User: How does a binder grip a surface that mixes greasy side chains with an exposed strand edge, whose backbone needs hydrogen-bond partners? The target is a FeoA domain superfamily protein from Gammaproteobacteria.

Target sequence: MVASADFSEILPIMNASAITKTLWSLQAGDAVRVIGFDDSLPERYRVRLEEFGFHPGENVECLMTPGLGAPKLYRVSNTVFSLDDDIASCVLVQMAVSPGAAL

Starting minibinder: DEEEKFKKKYKKMVEKMKELIKDDKDKELKKLYKLAAYYSEKIENEPPSEKLFLNGMAALAQLIYYYEKKKGKKKGFFILVLKIKLKKKKQ

Co-folded model of the target and the binder:
Amino acid sequence: MVASADFSEILPIMNASAITKTLWSLQAGDAVRVIGFDDSLPERYRVRLEEFGFHPGENVECLMTPGLGAPKLYRVSNTVFSLDDDIASCVLVQMAVSPGAAL
Amino acid sequence: DEEEKFKKKYKKMVEKMKELIKDDKDKELKKLYKLAAYYSEKIENEPPSEKLFLNGMAALAQLIYYYEKKKGKKKGFFILVLKIKLKKKKQ
């Protein structure tokens, strides 16, 4: 096993070749599932995000990407949040896209 | 009424930003303010719509974010909350 075994072995549960991305990498219209948070995110911000509904397993949709580094809009349930790149880059997600889901 | 709460909060935030930047000569900041103020008027005077509220939210978020970065107050966490029932599009 390679030096990345910690993450590689955990990630195979989610499909080892699946792309782990961040909320910040999304484009408008993308739908993802939260898988966790980068360890660089201070705990109080992680707790706040989880209170807002960004739990592992929760579905999130990217609604708008204004550009030029401006905060993006994301929907969790019936609530829309604006997150900047510093925070959204710390929310780890997995594209749960299947051919049928795109219809 | 969540829609009415959003309108009030939006207007208050735009007024606060006007006061905070009144002596600032930054052209980009003024441009972002004008856009947020434009949406504040539309939100107050036009029939409610999801698209209108989302566009306004984006404009206000850009303004506040730019202002705070300019002042060296990098928060590392920025959020503006719009609590409305959003229907998913059938596409």

Advisor: The starting design, our current lead, pairs a strand with that edge and lays its third helix alongside. All structures and binding effects here are computed predictions, with no experimental measurement behind them.

User: Binder Leu80 makes a backbone hydrogen bond with target Ser82. What does Leu80Phe do?

Advisor: The variant ranks about level, so the lead stays. Phe80 keeps the bond and rests against Ser82, but binder Leu82 loses its backbone bond to target Val80, perhaps cancelling any gain.

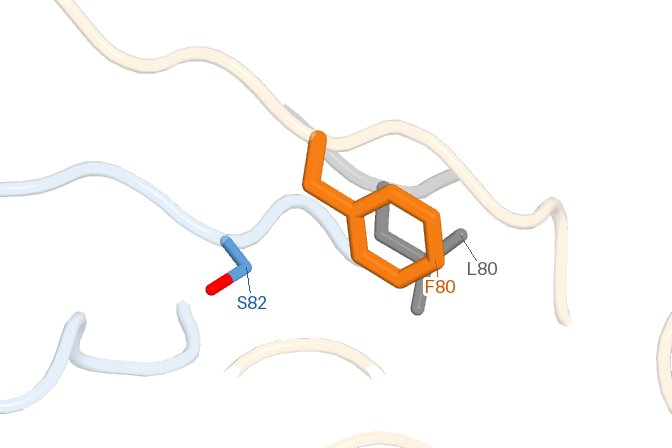
Leu80Phe beside target Ser82, with the old side chain gray, the new one orange and the target blue. In every panel, a dashed line is a polar contact in that particular model; only those that persist from model to model count as bonds in the text.

User: And Glu50Gln with Leu54Met? In the third helix, Glu50 grazes target Arg75, while Leu54 sits against target Leu63 and Val80.

Advisor: That pair ranks far lower. Gln50 still grazes Arg75, but Met54 trades Val80 for target Met64, and the backbone bond to Val80 disappears. Branched leucine may fit this patch better, though neither change is tested alone.

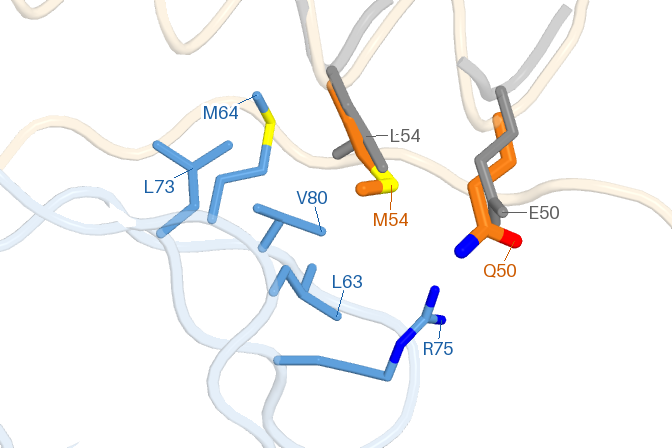
Leu54Met and Glu50Gln near target Leu63, Met64, Arg75 and Val80.

User: What about Leu54Ser with Leu86Val? Leu86, in a loop, contacts target Arg75 and Val80.

Advisor: These are expected to reduce affinity sharply. Ser54 only skims the hydrophobic patch, and Val86 just reaches target Asn78. Shortening both side chains probably leaves greasy surface uncovered.

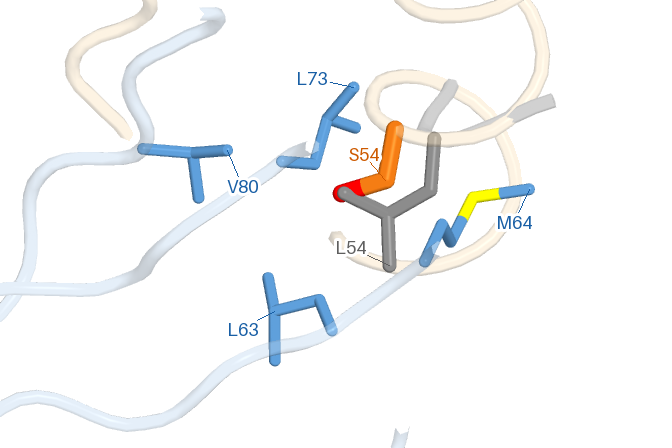
Leu54Ser among target Leu63, Met64, Leu73 and Val80.

User: Binder Ala58 touches target Met64, and binder Lys75 brushes target Tyr45. How do Ala58Met and Lys75Glu fare?

Advisor: The ranking hardly moves, and neither is kept. Met58 adds target Thr65, Pro66 and Leu73, while Glu75 forms a salt bridge with target Arg44. Binder Phe78 loses target Pro71 and Asp84, which may offset those additions.

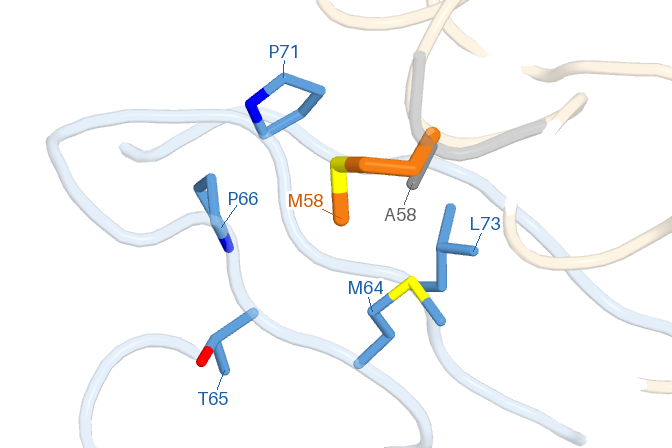
Ala58Met with target Met64, Thr65, Pro66 and Leu73.

User: Suppose Leu86Arg comes with Lys88Ile, where the lysine has no lasting target contact?

Advisor: Predicted affinity is essentially unchanged, as is the lead. Arg86 gives up target Arg75 and Val80, Ile88 stays free, and binder Lys74 gains a salt bridge to target Asp84. Leu86's packing therefore looks dispensable.

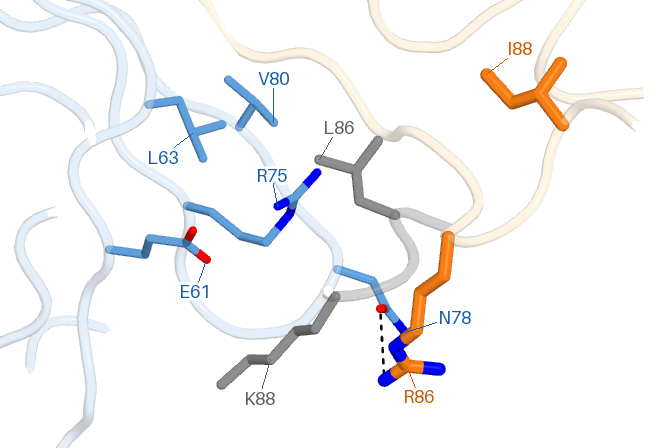
Leu86Arg and Lys88Ile with target Arg75, Asn78 and Val80.

User: How about Leu54Tyr with Gln62Ile? Gln62 lies on the helix against target Pro66 and Ala70.

Advisor: This variant falls far below the current lead. Tyr54 hydrogen-bonds to target Arg75 but leaves Val80, and Ile62 keeps only Ala70. The new polar bond apparently cannot replace the original fit.

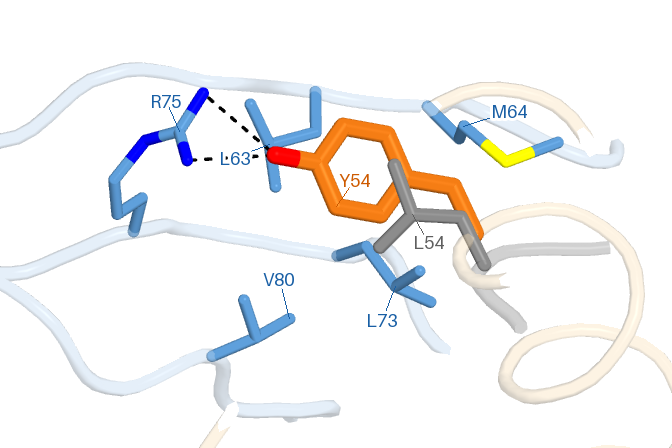
Leu54Tyr near target Leu63, Met64, Arg75 and Val80.

User: What if Gln62Asp alters that same helix contact while Leu80His alters the strand opposite target Ser82?

Advisor: A large drop in affinity is predicted. His80 preserves the backbone bond, but Asp62 loses target Pro66 and scarcely reaches Ala70. A short, charged side chain may suit that nonpolar loop poorly, though histidine could share the blame.

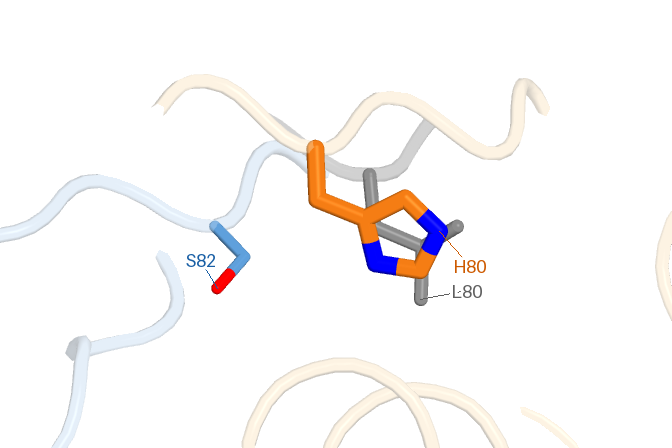
Leu80His opposite target Ser82.

User: Consider Ala61Ile with Phe77Tyr. Helix residue Ala61 lightly touches target Pro71 and Ser82, and loop residue Phe77 leans on target Tyr45 and Ile87.

Advisor: It ranks lower. Ile61 presses against target Pro71, Leu73 and Ser82, and Tyr77 adds target Leu41, Pro42 and Asp86. However, binder Tyr65 loses target Asp84, so the added bulk may disturb neighboring contacts.

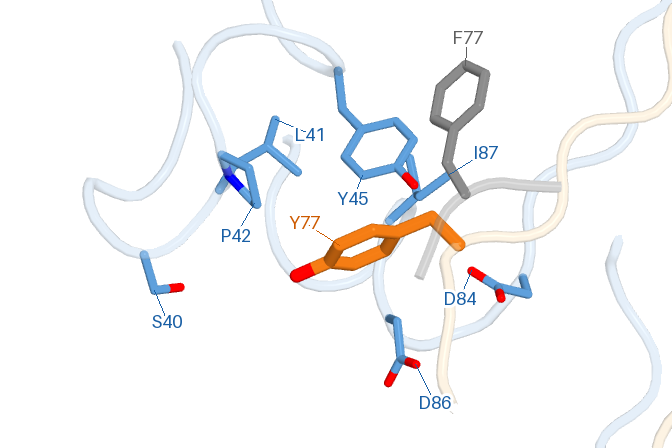
Phe77Tyr among target Leu41, Pro42, Tyr45, Asp86 and Ile87.

User: And Ala61Leu by itself?

Advisor: That is also expected to reduce affinity. Leu61 meets target Leu73 and Ser82, while binder Leu82 loses its backbone bond to target Val80. Both variants at position 61 suggest that a small residue lets helix and strand settle together.

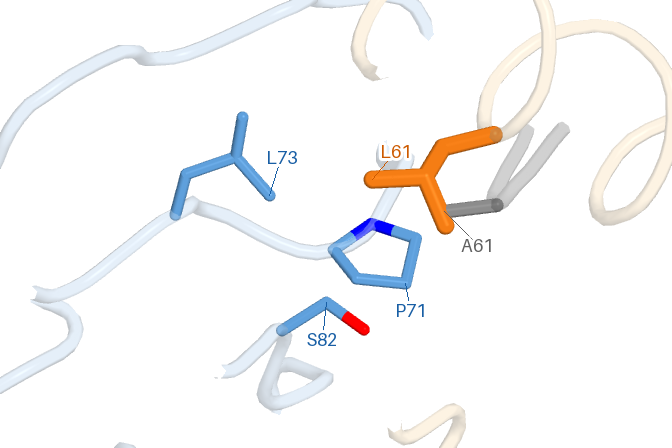
Ala61Leu facing target Pro71, Leu73 and Ser82.

User: What happens with Lys75Met and Leu80Tyr, starting from their places by target Tyr45 and Ser82?

Advisor: The design ranks much lower, and its pose shifts. Met75 has no stable contact, and Tyr80 abandons the Ser82 bond to lie against target Phe52. Since phenylalanine is tolerated at position 80, an aromatic ring alone seems an unlikely cause.

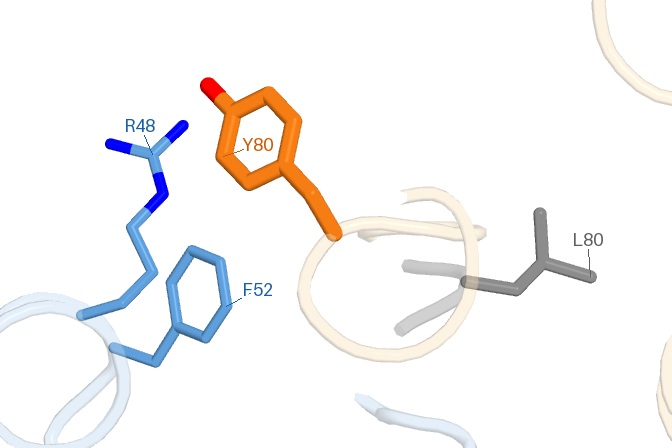
Leu80Tyr with target Arg48 and Phe52, the old binder overlaid on the new pose.

User: Binder Met57 covers target Leu73, Val80 and Phe81, and binder Tyr65 meets target Pro71 and Asp84. What of Met57Ala with Tyr65Arg?

Advisor: Modelled affinity falls steeply. Ala57 retains just a glancing contact with Leu73. Arg65 hydrogen-bonds to the backbone of target Gly69, but the strand's bond to target Ser82 goes. Removing methionine plausibly hollows out the interface, although arginine may contribute.

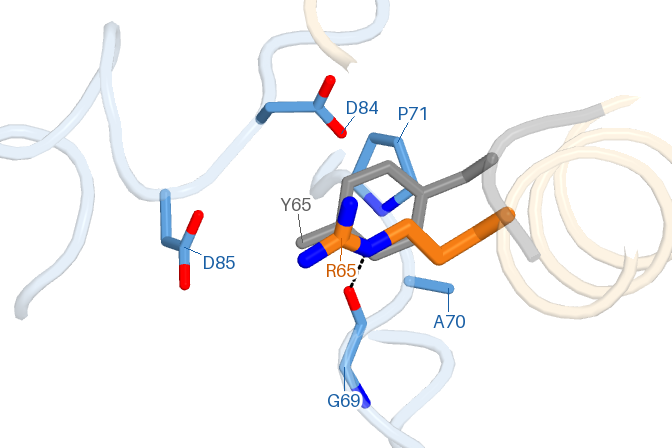
Tyr65Arg near target Gly69, Ala70, Pro71 and Asp84.

User: Take Leu54Phe, at the target's Leu63 and Val80 patch, with Lys75Leu, beside its Tyr45.

Advisor: It ranks far lower. No reliable bound arrangement emerges, so contacts cannot explain the result.

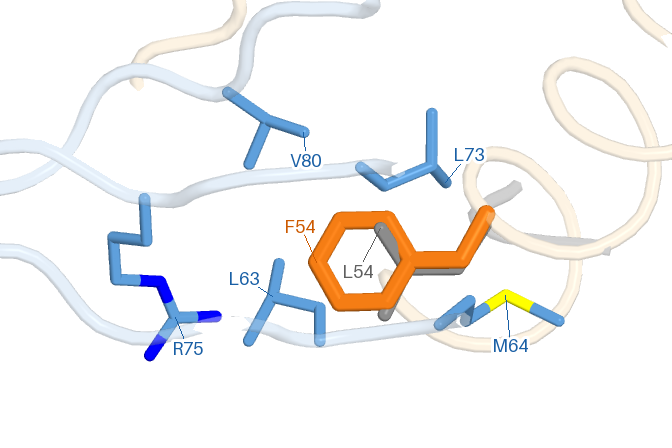
Leu54Phe with target Leu63, Met64, Leu73 and Val80.

User: Binder Leu82 pairs its backbone with target Val80. What does Leu82Phe do?

Advisor: It ranks higher and becomes the current lead. Phe82 keeps the bond and also nestles against Val80, while binder Leu54 gains target Met64 and binder Lys74 forms a salt bridge with target Asp84. The larger ring may help seat the strand.

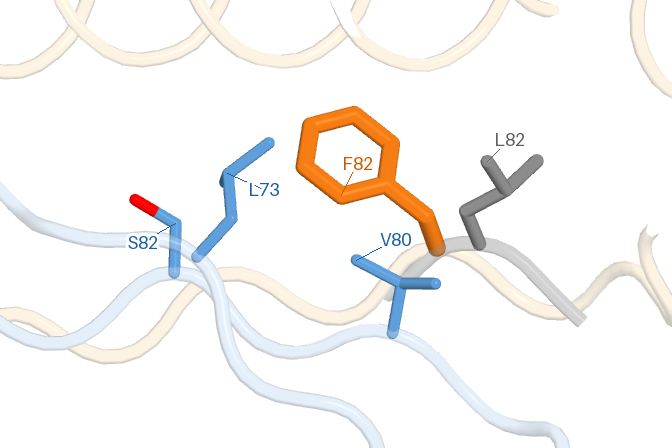
Leu82Phe beside target Leu73, Val80 and Ser82.

User: On that lead, what about Asn55Lys with Lys83Ile? Asn55 grazes target Met64, and Lys83 grazes target Thr79.

Advisor: Together they are expected to enhance affinity, and both join the current lead. Lys55 makes no lasting contact, and Ile83 only brushes target Asn78 and Thr79. Binder Met57 gains contact with target Leu73, Phe81 and Ser82, though Phe82 loses its packing against target Val80. Isoleucine's preference for strands might help indirectly, but neither change can be credited alone.

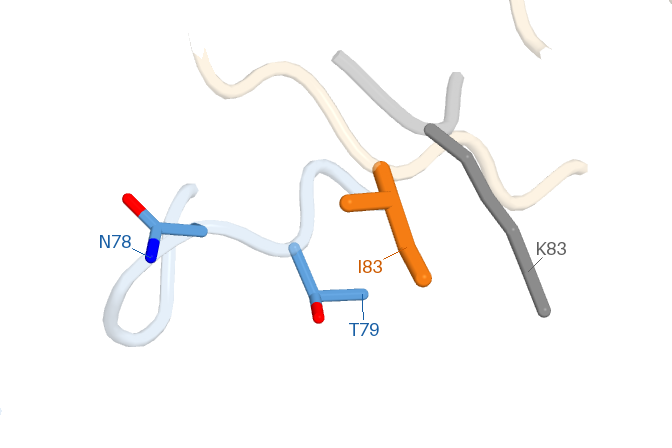
Lys83Ile next to target Asn78 and Thr79.

User: Binder Phe82 still bonds to the backbone of target Val80. What if Phe82Leu restores the leucine?

Advisor: The variant ranks far below the current lead. Leu82 loses that bond, and binder Ile84 loses its backbone bond to target Asn78. In this background, phenylalanine seems to support strand pairing even without close packing of its own.

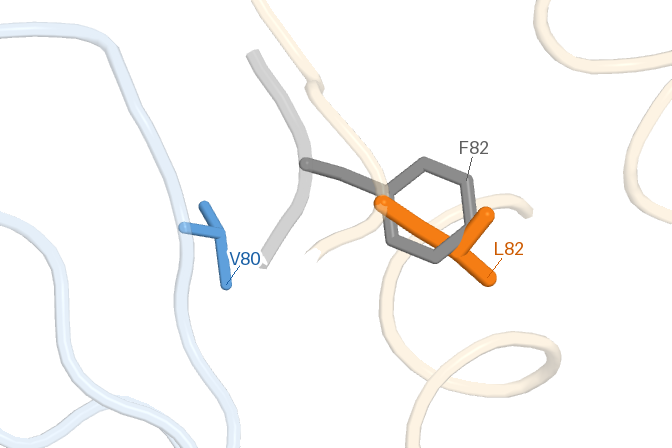
Phe82Leu opposite target Val80.

User: Binder Tyr65 now lies against target Ala70, Pro71 and Asp84. How does Tyr65Arg do alone?

Advisor: It ranks lower. Arg65 keeps Pro71 and forms a salt bridge with Asp84, but loses Ala70. A charge pair competes with water and may be worth less here than a ring against proline.

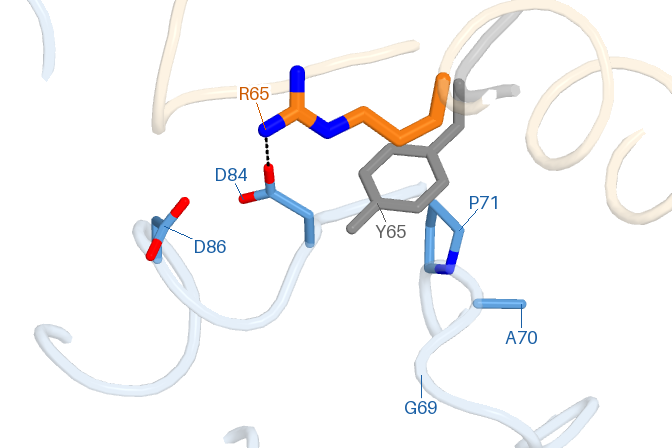
Tyr65Arg among target Ala70, Pro71 and Asp84.

User: And Lys9Ala with Gln62His? Lys9, in the first helix, has no regular target contact, and Gln62 now only skims target Pro66 and Ala70.

Advisor: The pair is expected to reduce affinity greatly. Ala9 stays out of contact, and His62 settles against Ala70, but binder Ile84 loses its bond to target Asn78. Histidine, being at the interface, is the likelier cause, though an effect of Ala9 on the fold remains possible.

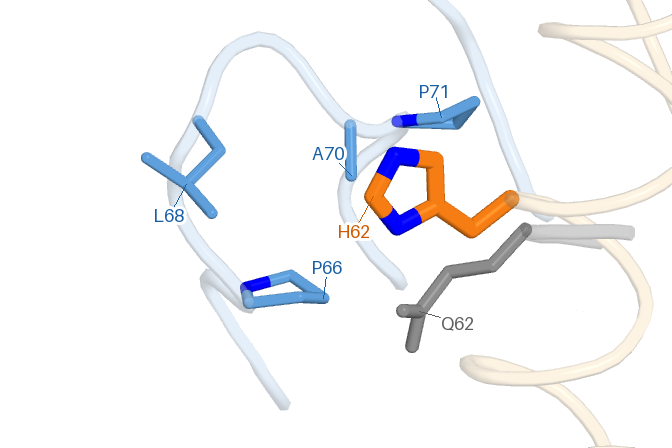
Gln62His near target Pro66, Leu68, Ala70 and Pro71.

User: Which design comes out best overall?

Advisor: The one carrying Asn55Lys, Leu82Phe and Lys83Ile, which ranks far higher than the start and has a confidently predicted interface.

Final sequence: DEEEKFKKKYKKMVEKMKELIKDDKDKELKKLYKLAAYYSEKIENEPPSEKLFLKGMAALAQLIYYYEKKKGKKKGFFILVFIIKLKKKKQ

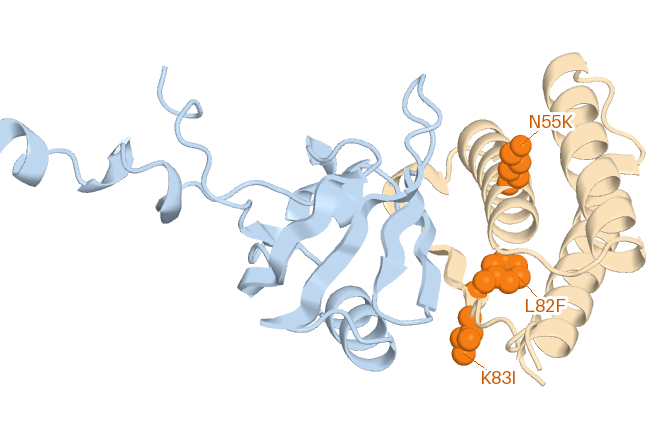
The final complex, with the target pale blue, the binder pale orange and side chains that differ from the start as orange spheres.

User: So what does this target want from a binder?

Advisor: The predictions favor backbone pairing flanked by hydrophobic packing. Binder residues 78, 80, 82 and 84 hydrogen-bond to target Asp84, Ser82, Val80 and Asn78, respectively. Binder Phe77, Ile79 and Val81 cover a surface that includes target Tyr45, Leu49, Phe52 and Ile87. Phenylalanine is preferred at binder position 82, and Lys55 and Ile83 are favored as a pair.

On the binder's helix, the favored pattern is leucine at 54 and methionine at 57 over target Val80, a small residue at 61, and tyrosine at 65 against target Pro71. The predictions argue against bulk at 61 and arginine at 65. Every replacement at 54, 57 or 62 also ranks far lower, although each comes with a second change. Above all, they discourage adding side-chain contacts at the expense of the strand's backbone bonds.